# Fitting an antibody to a bacterial DUF1292 protein

A tyrosine on a strand of the target, a bacterial DUF1292 domain-containing protein, meets both chains of our starting antibody Fv. Acidic residues precede it, and elsewhere in the site a lysine borders a hydrophobic patch.

Target: MANENKKFVLCIENKDCDDLEIRKVYLVVPDLESEADGYLRIIDESGEDYLYPNSYFIPLQLSDEIKEVLSVSK

Starting antibody: VH: QVQLVQSGAEVKKPGSSVKVSCKASGYDFDYFSISWVRQAPGQGLEYLGIIIPLLSKTNYNEKFKGRVTITADKSTSTAYMELSSLRSEDTAVYYCARFSSSSGSSYYGQAVWGQGTMVTVSS VL: DVVMTQSPLSLPVTLGQPASISCRSSQSVKKNGGRTYLYWFQQRPGQSPRRLIYEASKRDSGVPDRFSGSGSGTDFTLKISRVEAEDVGVYYCMQKDKKLRTFGQGTKLEIK

Predicted complex (target, then binder):
């Protein structure tokens, strides 16, 4: 089943962050407390979740088809 | 509470395969990676690989490339590690773990390990 | 590949005394936005490992403050200010990069 509540963001900034690549799309882990503090919890290139300033990203409004493609790999 | 529960011990012959399961509960399985680590008797910890369940994205330790396959079934919140072409030196306890490497909220920062699965490879 | 070397490998300690465990990496431990990817785990006899320290110096929730981590670059240290009976076990450092996690060989802490 597609996870229709999944949120994705486009990375536009990666200053000193080896595990983010500019113009790459990343999955957001819901974390309302951190979001209130100006951070997004991102599954980055390490495969684990980390907090990044939300200014590093632009939110994406993606179709369910695109979300499904982003959720399937290998 | 966050839990990882693994399948039971296995005894295998050289050349065969083993598939260990890791069932997660107490959190949203899709969002958090599961890593696999093994420990041979009297030895240290050795990393095998990782899966991000939502993305079905894996990375493997090059030492095991071609022999290890990690998968996840989101509908049952279960990760699997399969090791093929078994040798006697593959005898070890196999762990799954959720490391949650991030700082911040204590909910997201907690590391959790499964209880381990003993795999014995002998002729 | 990164090799993590711990010393000592065996550490007998009298109860109440401090303990210090060194971890040296063959390459500088990776950083990400000011975070140093260096971790310490404790494995008590017969149990699964437990994370004590993340990002070189931060304690996990529920870890007593007698445990502290320090270091940067290639040299890291775990200290226990006063060893207690429940601290018996094997301690591992671990580094992380994009594709790999590498453990040190472990330090066995015993009460003498």
């Amino acid at each position: 089943m597609a996870n229709e509540n999944k949120k994705f963001v486009l990375c536009i900034e990666n200053k000193d962050c080896d595990d983010l690549e500019i113009r790459k799309v990343y999955l957001v882990v819901p974390d309302l407390e951190s979001e209130a503090d100006g951070y997004l919890r991102i599954i980055d290139e390490s495969g684990e979740d980390y907090l990044y300033p939300n200014s590093y990203f632009i939110p994406l409004q993606l179709s369910d088809e695109i979300k499904e493609v982003l959720s399937v790999s290998k | 509470q966050v839990q990882l529960v693994q399948s039971g011990a296995e005894v295998k012959k050289p050349g065969s395969s083993v598939k260990v399961s890791c069932k997660a509960s107490g959190y949203d399985f899709d969002y958090f990676s599961i890593s696999w680590v093994r420990q041979a008797p009297g030895q240290g910890l050795e990393y095998l690989g990782i899966i991000i369940p939502l993305l079905s994205k894996t990375n493997y330790n090059e030492k095991f490339k071609g022999r290890v396959t990690i998968t996840a079934d989101k509908s049952t919140s279960t990760a699997y590690m399969e090791l093929s072409s078994l040798r006697s030196e593959d005898t070890a306890v196999y762990y799954c773990a959720r490391f949650s490497s991030s700082s911040g909220s204590s909910y997201y920062g907690q590391a959790v390990w499964g209880q381990g699965t003993m795999v014995t490879v002998s002729s | 590949d990164v090799v993590m070397t711990q010393s000592p490998l065996s550490l007998p300690v009298t109860l109440g005394q401090p303990a210090s465990i060194s971890c040296r990496s063959s390459q500088s431990v990776k950083k990400n936005g000011g975070r140093t990817y260096l971790y310490w785990f404790q494995q008590r006899p017969g149990q699964s490992p437990r994370r004590l320290i993340y990002e070189a110096s931060k304690r996990d929730s529920g870890v007593p403050d007698r445990f502290s981590g320090s270091g940067s670059g290639t040299d890291f240290t775990l200290k226990i200010s006063r060893v207690e009976a429940e601290d018996v076990g094997v301690y591992y450092c671990m580094q992380k990069d994009k594709k790999l996690r590498t453990f040190g060989q472990g330090t066995k802490l015993e009460i003498k």

All structures and shifts in binding here come from computation, not experiment. Numbering runs sequentially along each chain. Each mutant is built on and compared with the current lead, initially the starting antibody.

## The heavy-chain loops

The first mutant is heavy-chain Tyr31Leu + Ser33Gln + Ile52Val + Ser101Asn. Originally, Tyr31 rests against target Lys6, Leu27, Val29 and Pro30, and Ser33 hydrogen-bonds to the target's Gly47 backbone. Ile52 touches target Ile43 and Gly47, while Ser101 meets target Glu48 and Tyr50.

Predicted binding is about the same, so the lead stays. Gln33 and Asn101 bond to target Asp49, but Leu31 and Val52 cover less of the target. Gains and losses may cancel.

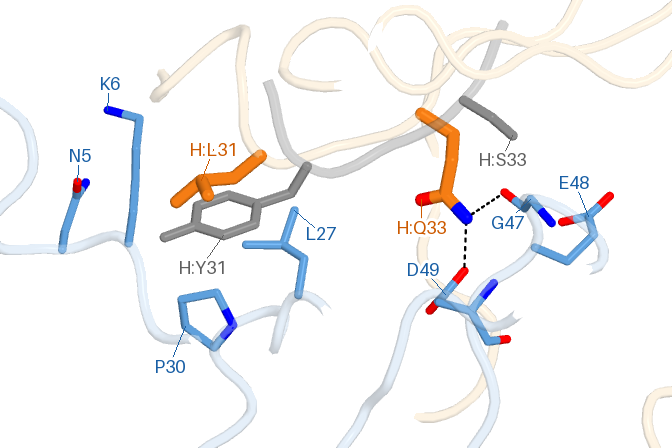
Heavy-chain Tyr31Leu and Ser33Gln, with old side chains gray, new ones orange, and target residues including Lys6, Leu27 and Asp49 blue. These views use one predicted model apiece and draw its polar contacts as dashes; the discussion ignores those that don't recur across predictions.

Heavy-chain Ser33Tyr puts an aromatic ring where serine bonds to the target's Gly47 backbone. It is predicted to bind worse. The complex cannot be modelled with confidence, so crowding by the rigid ring is only a guess.

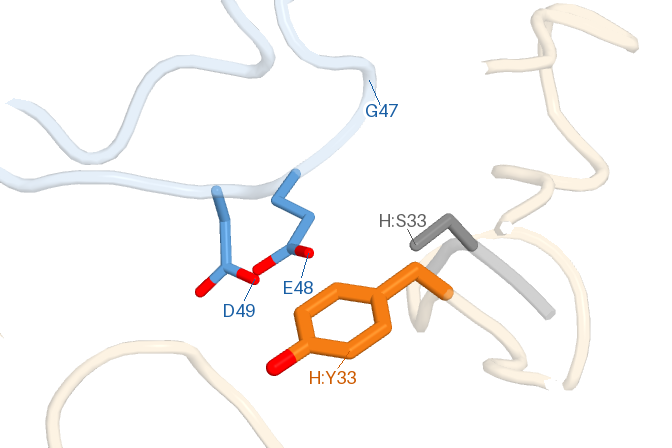
Heavy-chain Ser33Tyr beside target Gly47, Glu48 and Asp49.

Next comes heavy-chain Asp28Ser + Tyr31Asp + Phe99Tyr + Ser103Asp. Tyr31 covers the hydrophobic patch, Phe99 grazes target Glu48, and the others have no lasting contact.

The result is a predicted loss. Asp31 and Asp103 form salt bridges with target Lys6 and Arg41, respectively, but position 31 gives up target Leu27 and Pro30. The new charge pairs may not repay the lost packing.

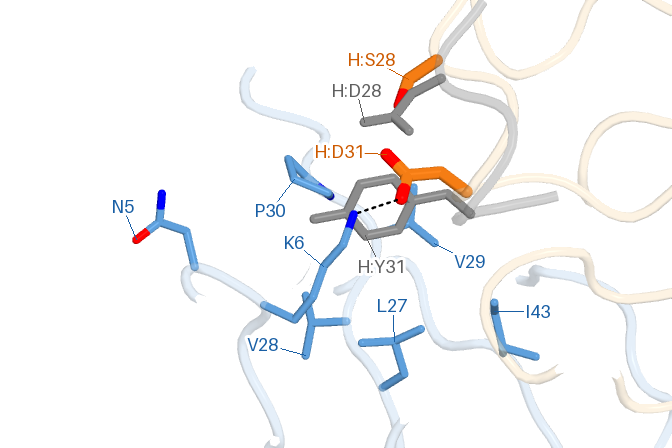
Heavy-chain Tyr31Asp and Asp28Ser with target Lys6, Leu27, Val29 and Pro30.

In heavy-chain Asp28Gln + Leu54His + Leu55Asp + Gly104Arg, the outgoing Leu54 lies against target Lys6 and Leu27, and Leu55 brushes the target's tail, Leu70 to Ser73. Asp28 and Gly104 have no steady partners.

This mutant is predicted to bind far better and becomes the current lead. His54 hydrogen-bonds to target Lys6 and nestles against Phe8, Leu27 and Ser71. Asp55 makes a backbone bond with target Ser73, while Arg104 forms a salt bridge with target Asp37 and touches Tyr39 and Leu51. The wider grip probably helps, though no single mutation can claim the gain.

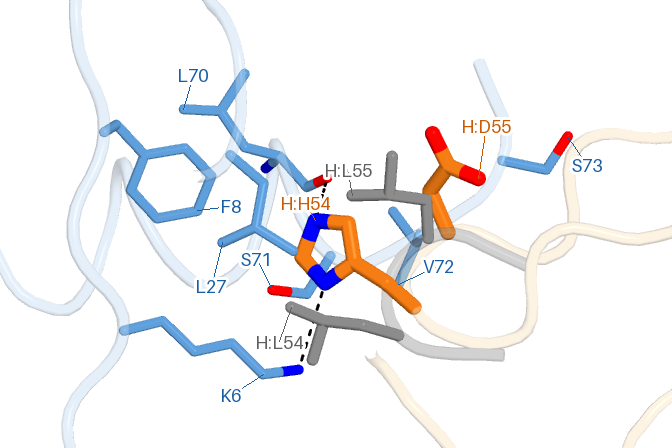
Heavy-chain Leu54His and Leu55Asp with target Lys6, Phe8, Leu27 and Leu70 to Ser73.

Heavy-chain His54Ile then replaces the ring bonded to target Lys6 with a branched hydrocarbon. This is expected to reduce affinity. Isoleucine still touches target Lys6 and Leu27, but loses the hydrogen bond and the contacts with Phe8 and Ser71. The neighbouring backbone bond to target Ser73 also goes. Histidine's flat, polar ring seems to suit this partly polar surface.

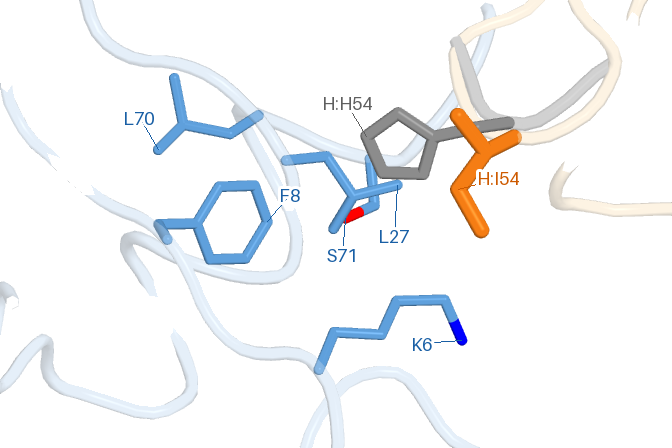
Heavy-chain His54Ile among target Lys6, Phe8, Leu27 and Ser71.

Heavy-chain Ser102Val alters a CDR-H3 residue that only skims target Arg41. Predicted binding hardly moves, and serine stays. Valine reaches target Tyr50, but that extra contact brings no evident benefit.

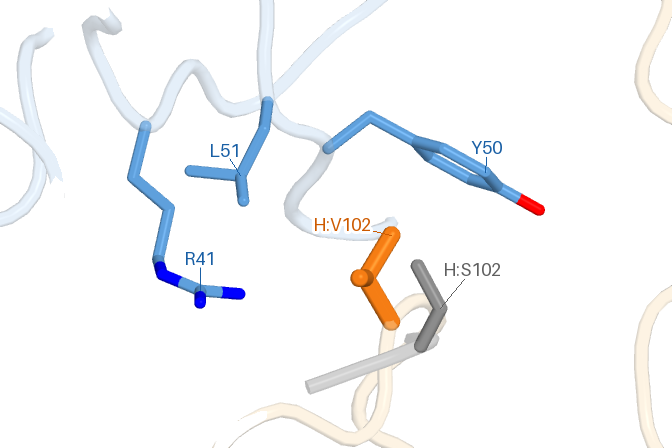
Heavy-chain Ser102Val near target Arg41, Tyr50 and Leu51.

Heavy-chain Lys57Asp reverses a CDR-H2 charge that sits close to target Lys24. The mutant is a better predicted binder and takes over as the current lead. Asp57 makes no stable contact, so the likely benefit is relief of repulsion between the lysines. Charges can matter without touching.

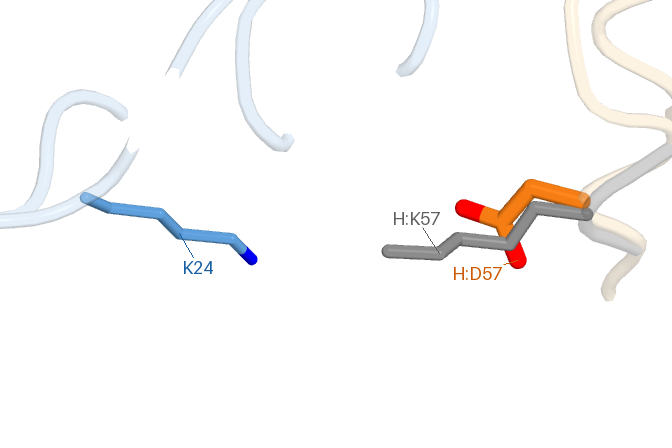
Heavy-chain Lys57Asp with target Lys24.

## The light-chain loops and their heavy-chain partners

Light-chain Lys96Arg changes a CDR-L3 lysine that forms a salt bridge with target Glu48, bonds to Tyr50 and touches Ser46. The swap gives a predicted loss. Arginine keeps all those partners and adds a hydrogen bond to target Ser46, so the contacts do not explain the result.

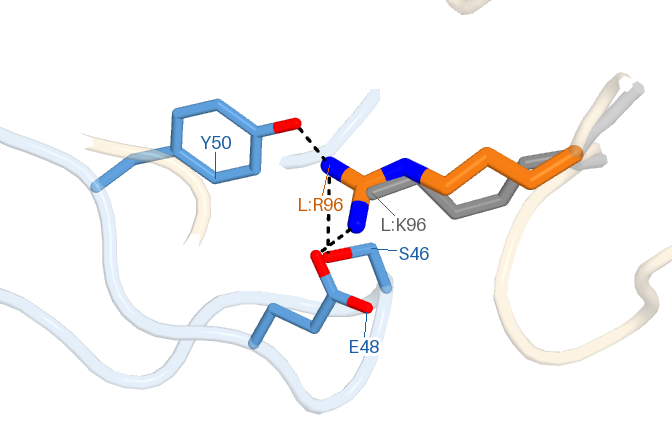
Light-chain Lys96Arg beside target Ser46, Glu48 and Tyr50.

Another mutant joins heavy-chain Tyr31Phe + His54Leu with light-chain Lys98Arg + Lys99Arg. Tyr31 covers the hydrophobic patch, and His54 bonds to target Lys6 and the Leu70 backbone. Lys98 engages target Asp18 and Asp19, while Lys99 meets the target's Glu45 to Gly47 loop.

It is predicted to bind far worse. Phe31 preserves the packing and the arginines add salt bridges, but Leu54 cannot make histidine's hydrogen bonds. That loss is a plausible contributor, given His54Ile, although the other mutations may share the blame.

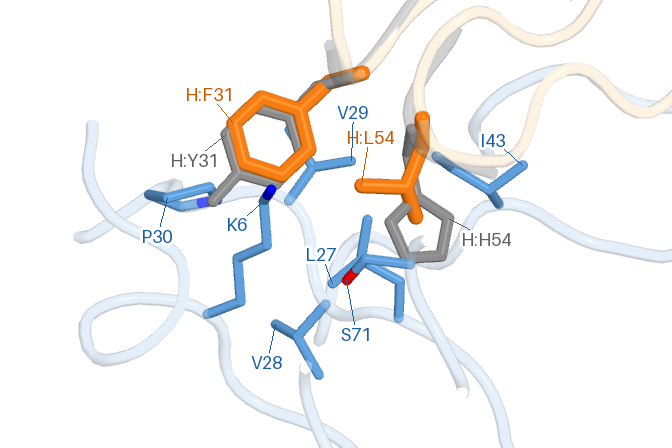
Heavy-chain Tyr31Phe and His54Leu with target Lys6, Leu27, Pro30 and Ser71.

Heavy-chain Asp55Ser + Ser101Asp + Arg104Gln comes paired with light-chain Lys99Pro. In the current lead, Asp55 lightly touches the target's tail, Ser101 meets target Asp49 and Tyr50, Arg104 pairs with target Asp37, and Lys99 bonds to the target's Glu45 backbone.

A large predicted loss follows, and the antibody sits differently on the target. Asp101 finds target Arg41, but the Asp37 salt bridge and the Glu45 bond disappear. Losing those anchors may matter, though the shift makes causes hard to separate.

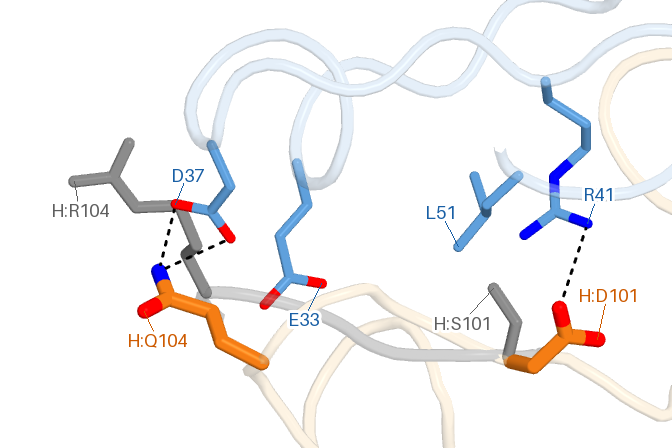
Heavy-chain Arg104Gln and Ser101Asp near target Glu33, Asp37 and Arg41, with the old antibody laid onto the new pose.

The next combination is heavy-chain Gln28Asp + His54Ile with light-chain Asn32Arg + Gly33Phe. Gln28 grazes target Pro30, and His54 bonds to target Lys6 and Leu70. In CDR-L1, Asn32 hydrogen-bonds to target Asp18, Asp19 and Tyr52, and Gly33 to the target's Asp16 backbone.

This is a poorer predicted binder. Phe33 adds packing around target Tyr52, Pro53 and Tyr56, but Arg32 and Ile54 lose their predecessors' hydrogen bonds. The added packing apparently fails to compensate.

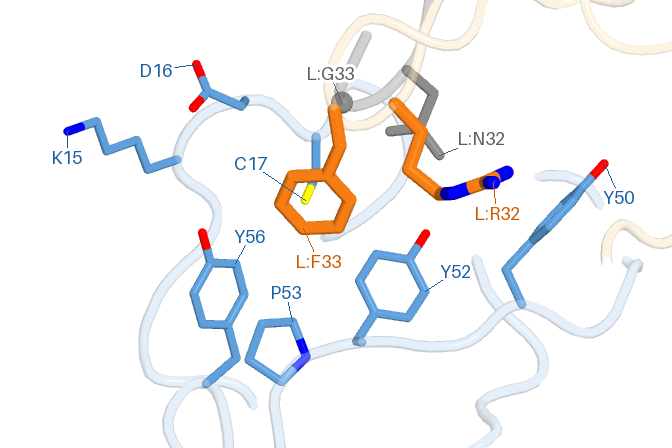
Light-chain Asn32Arg and Gly33Phe with target Asp16, Tyr50, Tyr52 and Tyr56.

## CDR-H3 and the surrounding loops

Heavy-chain Ser102Tyr puts a large ring at the position that skims target Arg41. Expected affinity is essentially unchanged, and the lead stays. Tyr102 bonds to that arginine through its own backbone, suggesting that the side chain contributes little.

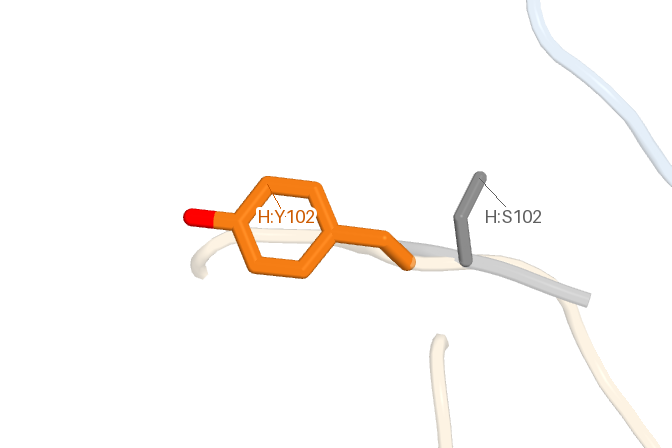
Heavy-chain Ser102Tyr, with no target residue close enough to be drawn.

Heavy-chain Tyr31His + Ser33Gly + Ser100Glu is combined with light-chain Gly33Met. Tyr31 covers the hydrophobic patch, Ser33 bonds to target Gly47, and Ser100 lies at the edge of target Glu48 and Asp49. The light-chain glycine bonds to target Asp16.

The set is expected to reduce affinity sharply. His31 loses target Leu27, heavy-chain Gly33 loses serine's bond, and Glu100 brings negative charge beside target Asp49. Repulsion and lost contacts probably outweigh the methionine's new packing around target Tyr52.

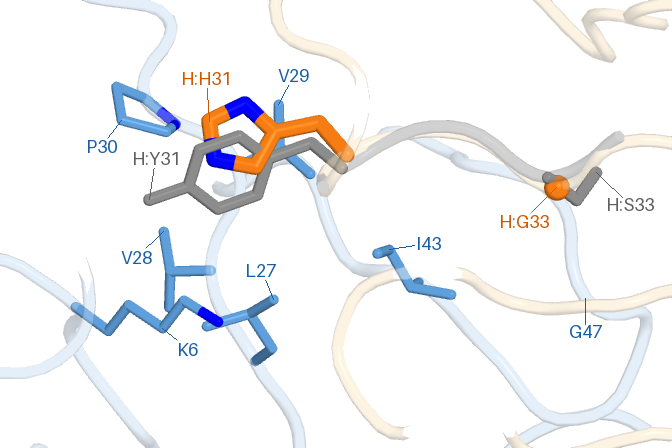
Heavy-chain Tyr31His and Ser33Gly with target Leu27, Val29, Pro30 and Gly47.

Heavy-chain Ser101His replaces a serine that bonds to the target's Asp49 backbone and touches Tyr50. The prediction is roughly a tie, so serine remains. His101 keeps target Tyr50 and makes a backbone bond to Arg41, perhaps an even trade.

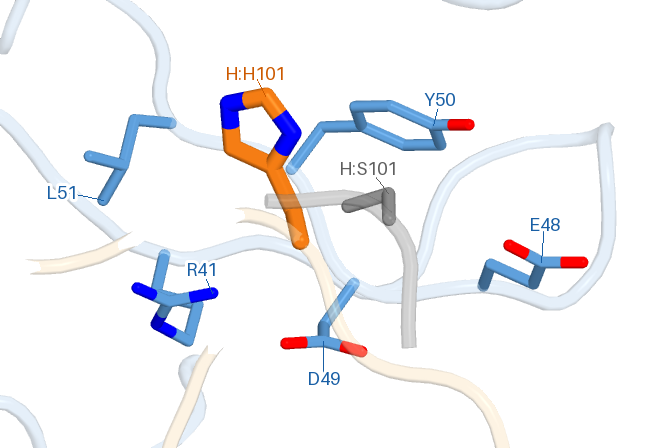
Heavy-chain Ser101His near target Arg41, Asp49 and Tyr50.

Over in CDR-H2, heavy-chain Ser56His enlarges a residue resting against target Ser73. It is predicted to bind about as well and is not carried forward. Histidine also reaches target Val72, but extra contact with the tail seems to be worth little.

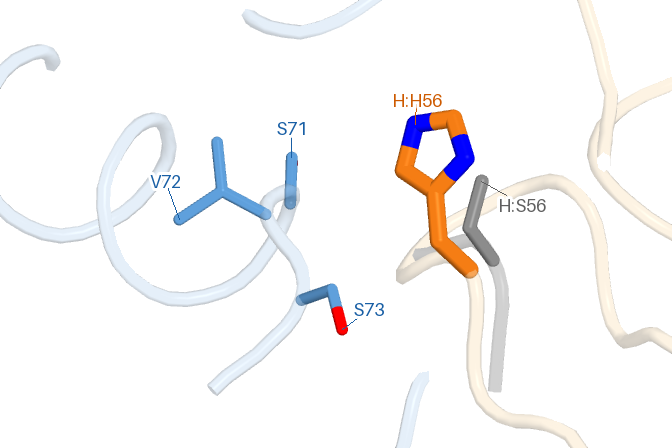
Heavy-chain Ser56His beside target Ser71, Val72 and Ser73.

Heavy-chain Ser101Met exchanges the serine at target Asp49 and Tyr50 for a flexible, nonpolar side chain. There is no clear predicted change, and the lead is kept. Methionine lies against target Glu48 and Tyr50, which may offset the missing hydrogen bond.

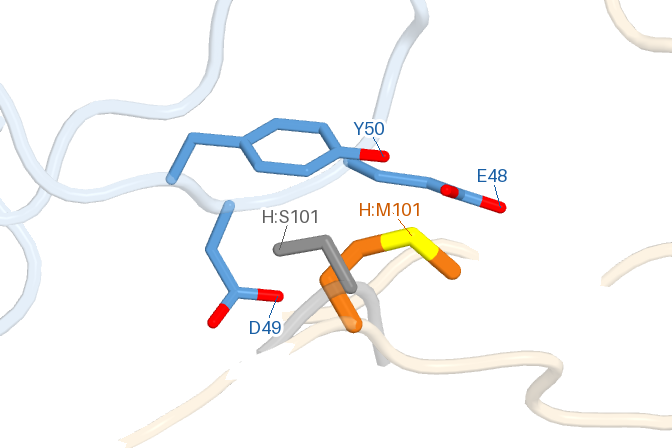
Heavy-chain Ser101Met with target Glu48, Asp49 and Tyr50.

## The whole interface

The best design carries heavy-chain Asp28Gln + Leu54His + Leu55Asp + Lys57Asp + Gly104Arg, with the light chain unchanged. It is predicted to bind far better than the starting antibody, and its interface is modelled with confidence.

Final antibody: VH: QVQLVQSGAEVKKPGSSVKVSCKASGYQFDYFSISWVRQAPGQGLEYLGIIIPHDSDTNYNEKFKGRVTITADKSTSTAYMELSSLRSEDTAVYYCARFSSSSRSSYYGQAVWGQGTMVTVSS VL: DVVMTQSPLSLPVTLGQPASISCRSSQSVKKNGGRTYLYWFQQRPGQSPRRLIYEASKRDSGVPDRFSGSGSGTDFTLKISRVEAEDVGVYYCMQKDKKLRTFGQGTKLEIK

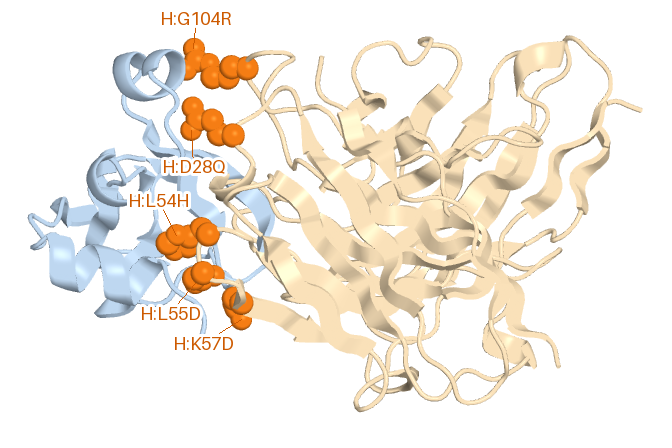
The final complex, with the target pale blue, the antibody pale orange and side chains that differ from the start as orange spheres.

The predictions favor a polar ring at heavy-chain position 54, where histidine bonds to target Lys6 while packing against Phe8 and Leu27. They also favor aspartate over lysine at heavy-chain 57, near target Lys24, and lysine over arginine at light-chain 96, facing target Glu48 and Tyr50. Single mutations support each of these preferences.

Evidence from combined mutations is less direct. It points to a large aromatic residue at heavy-chain 31 for the hydrophobic patch, arginine at heavy-chain 104 for target Asp37, and hydrogen-bonding asparagine at light-chain 32.

Heavy-chain 56, 101 and 102 accept larger side chains without a predicted gain. The changes to avoid, by these predictions, are tyrosine at heavy-chain 33, aliphatic replacements for heavy-chain His54 and, more tentatively, negative charge beside target Glu48 and Asp49.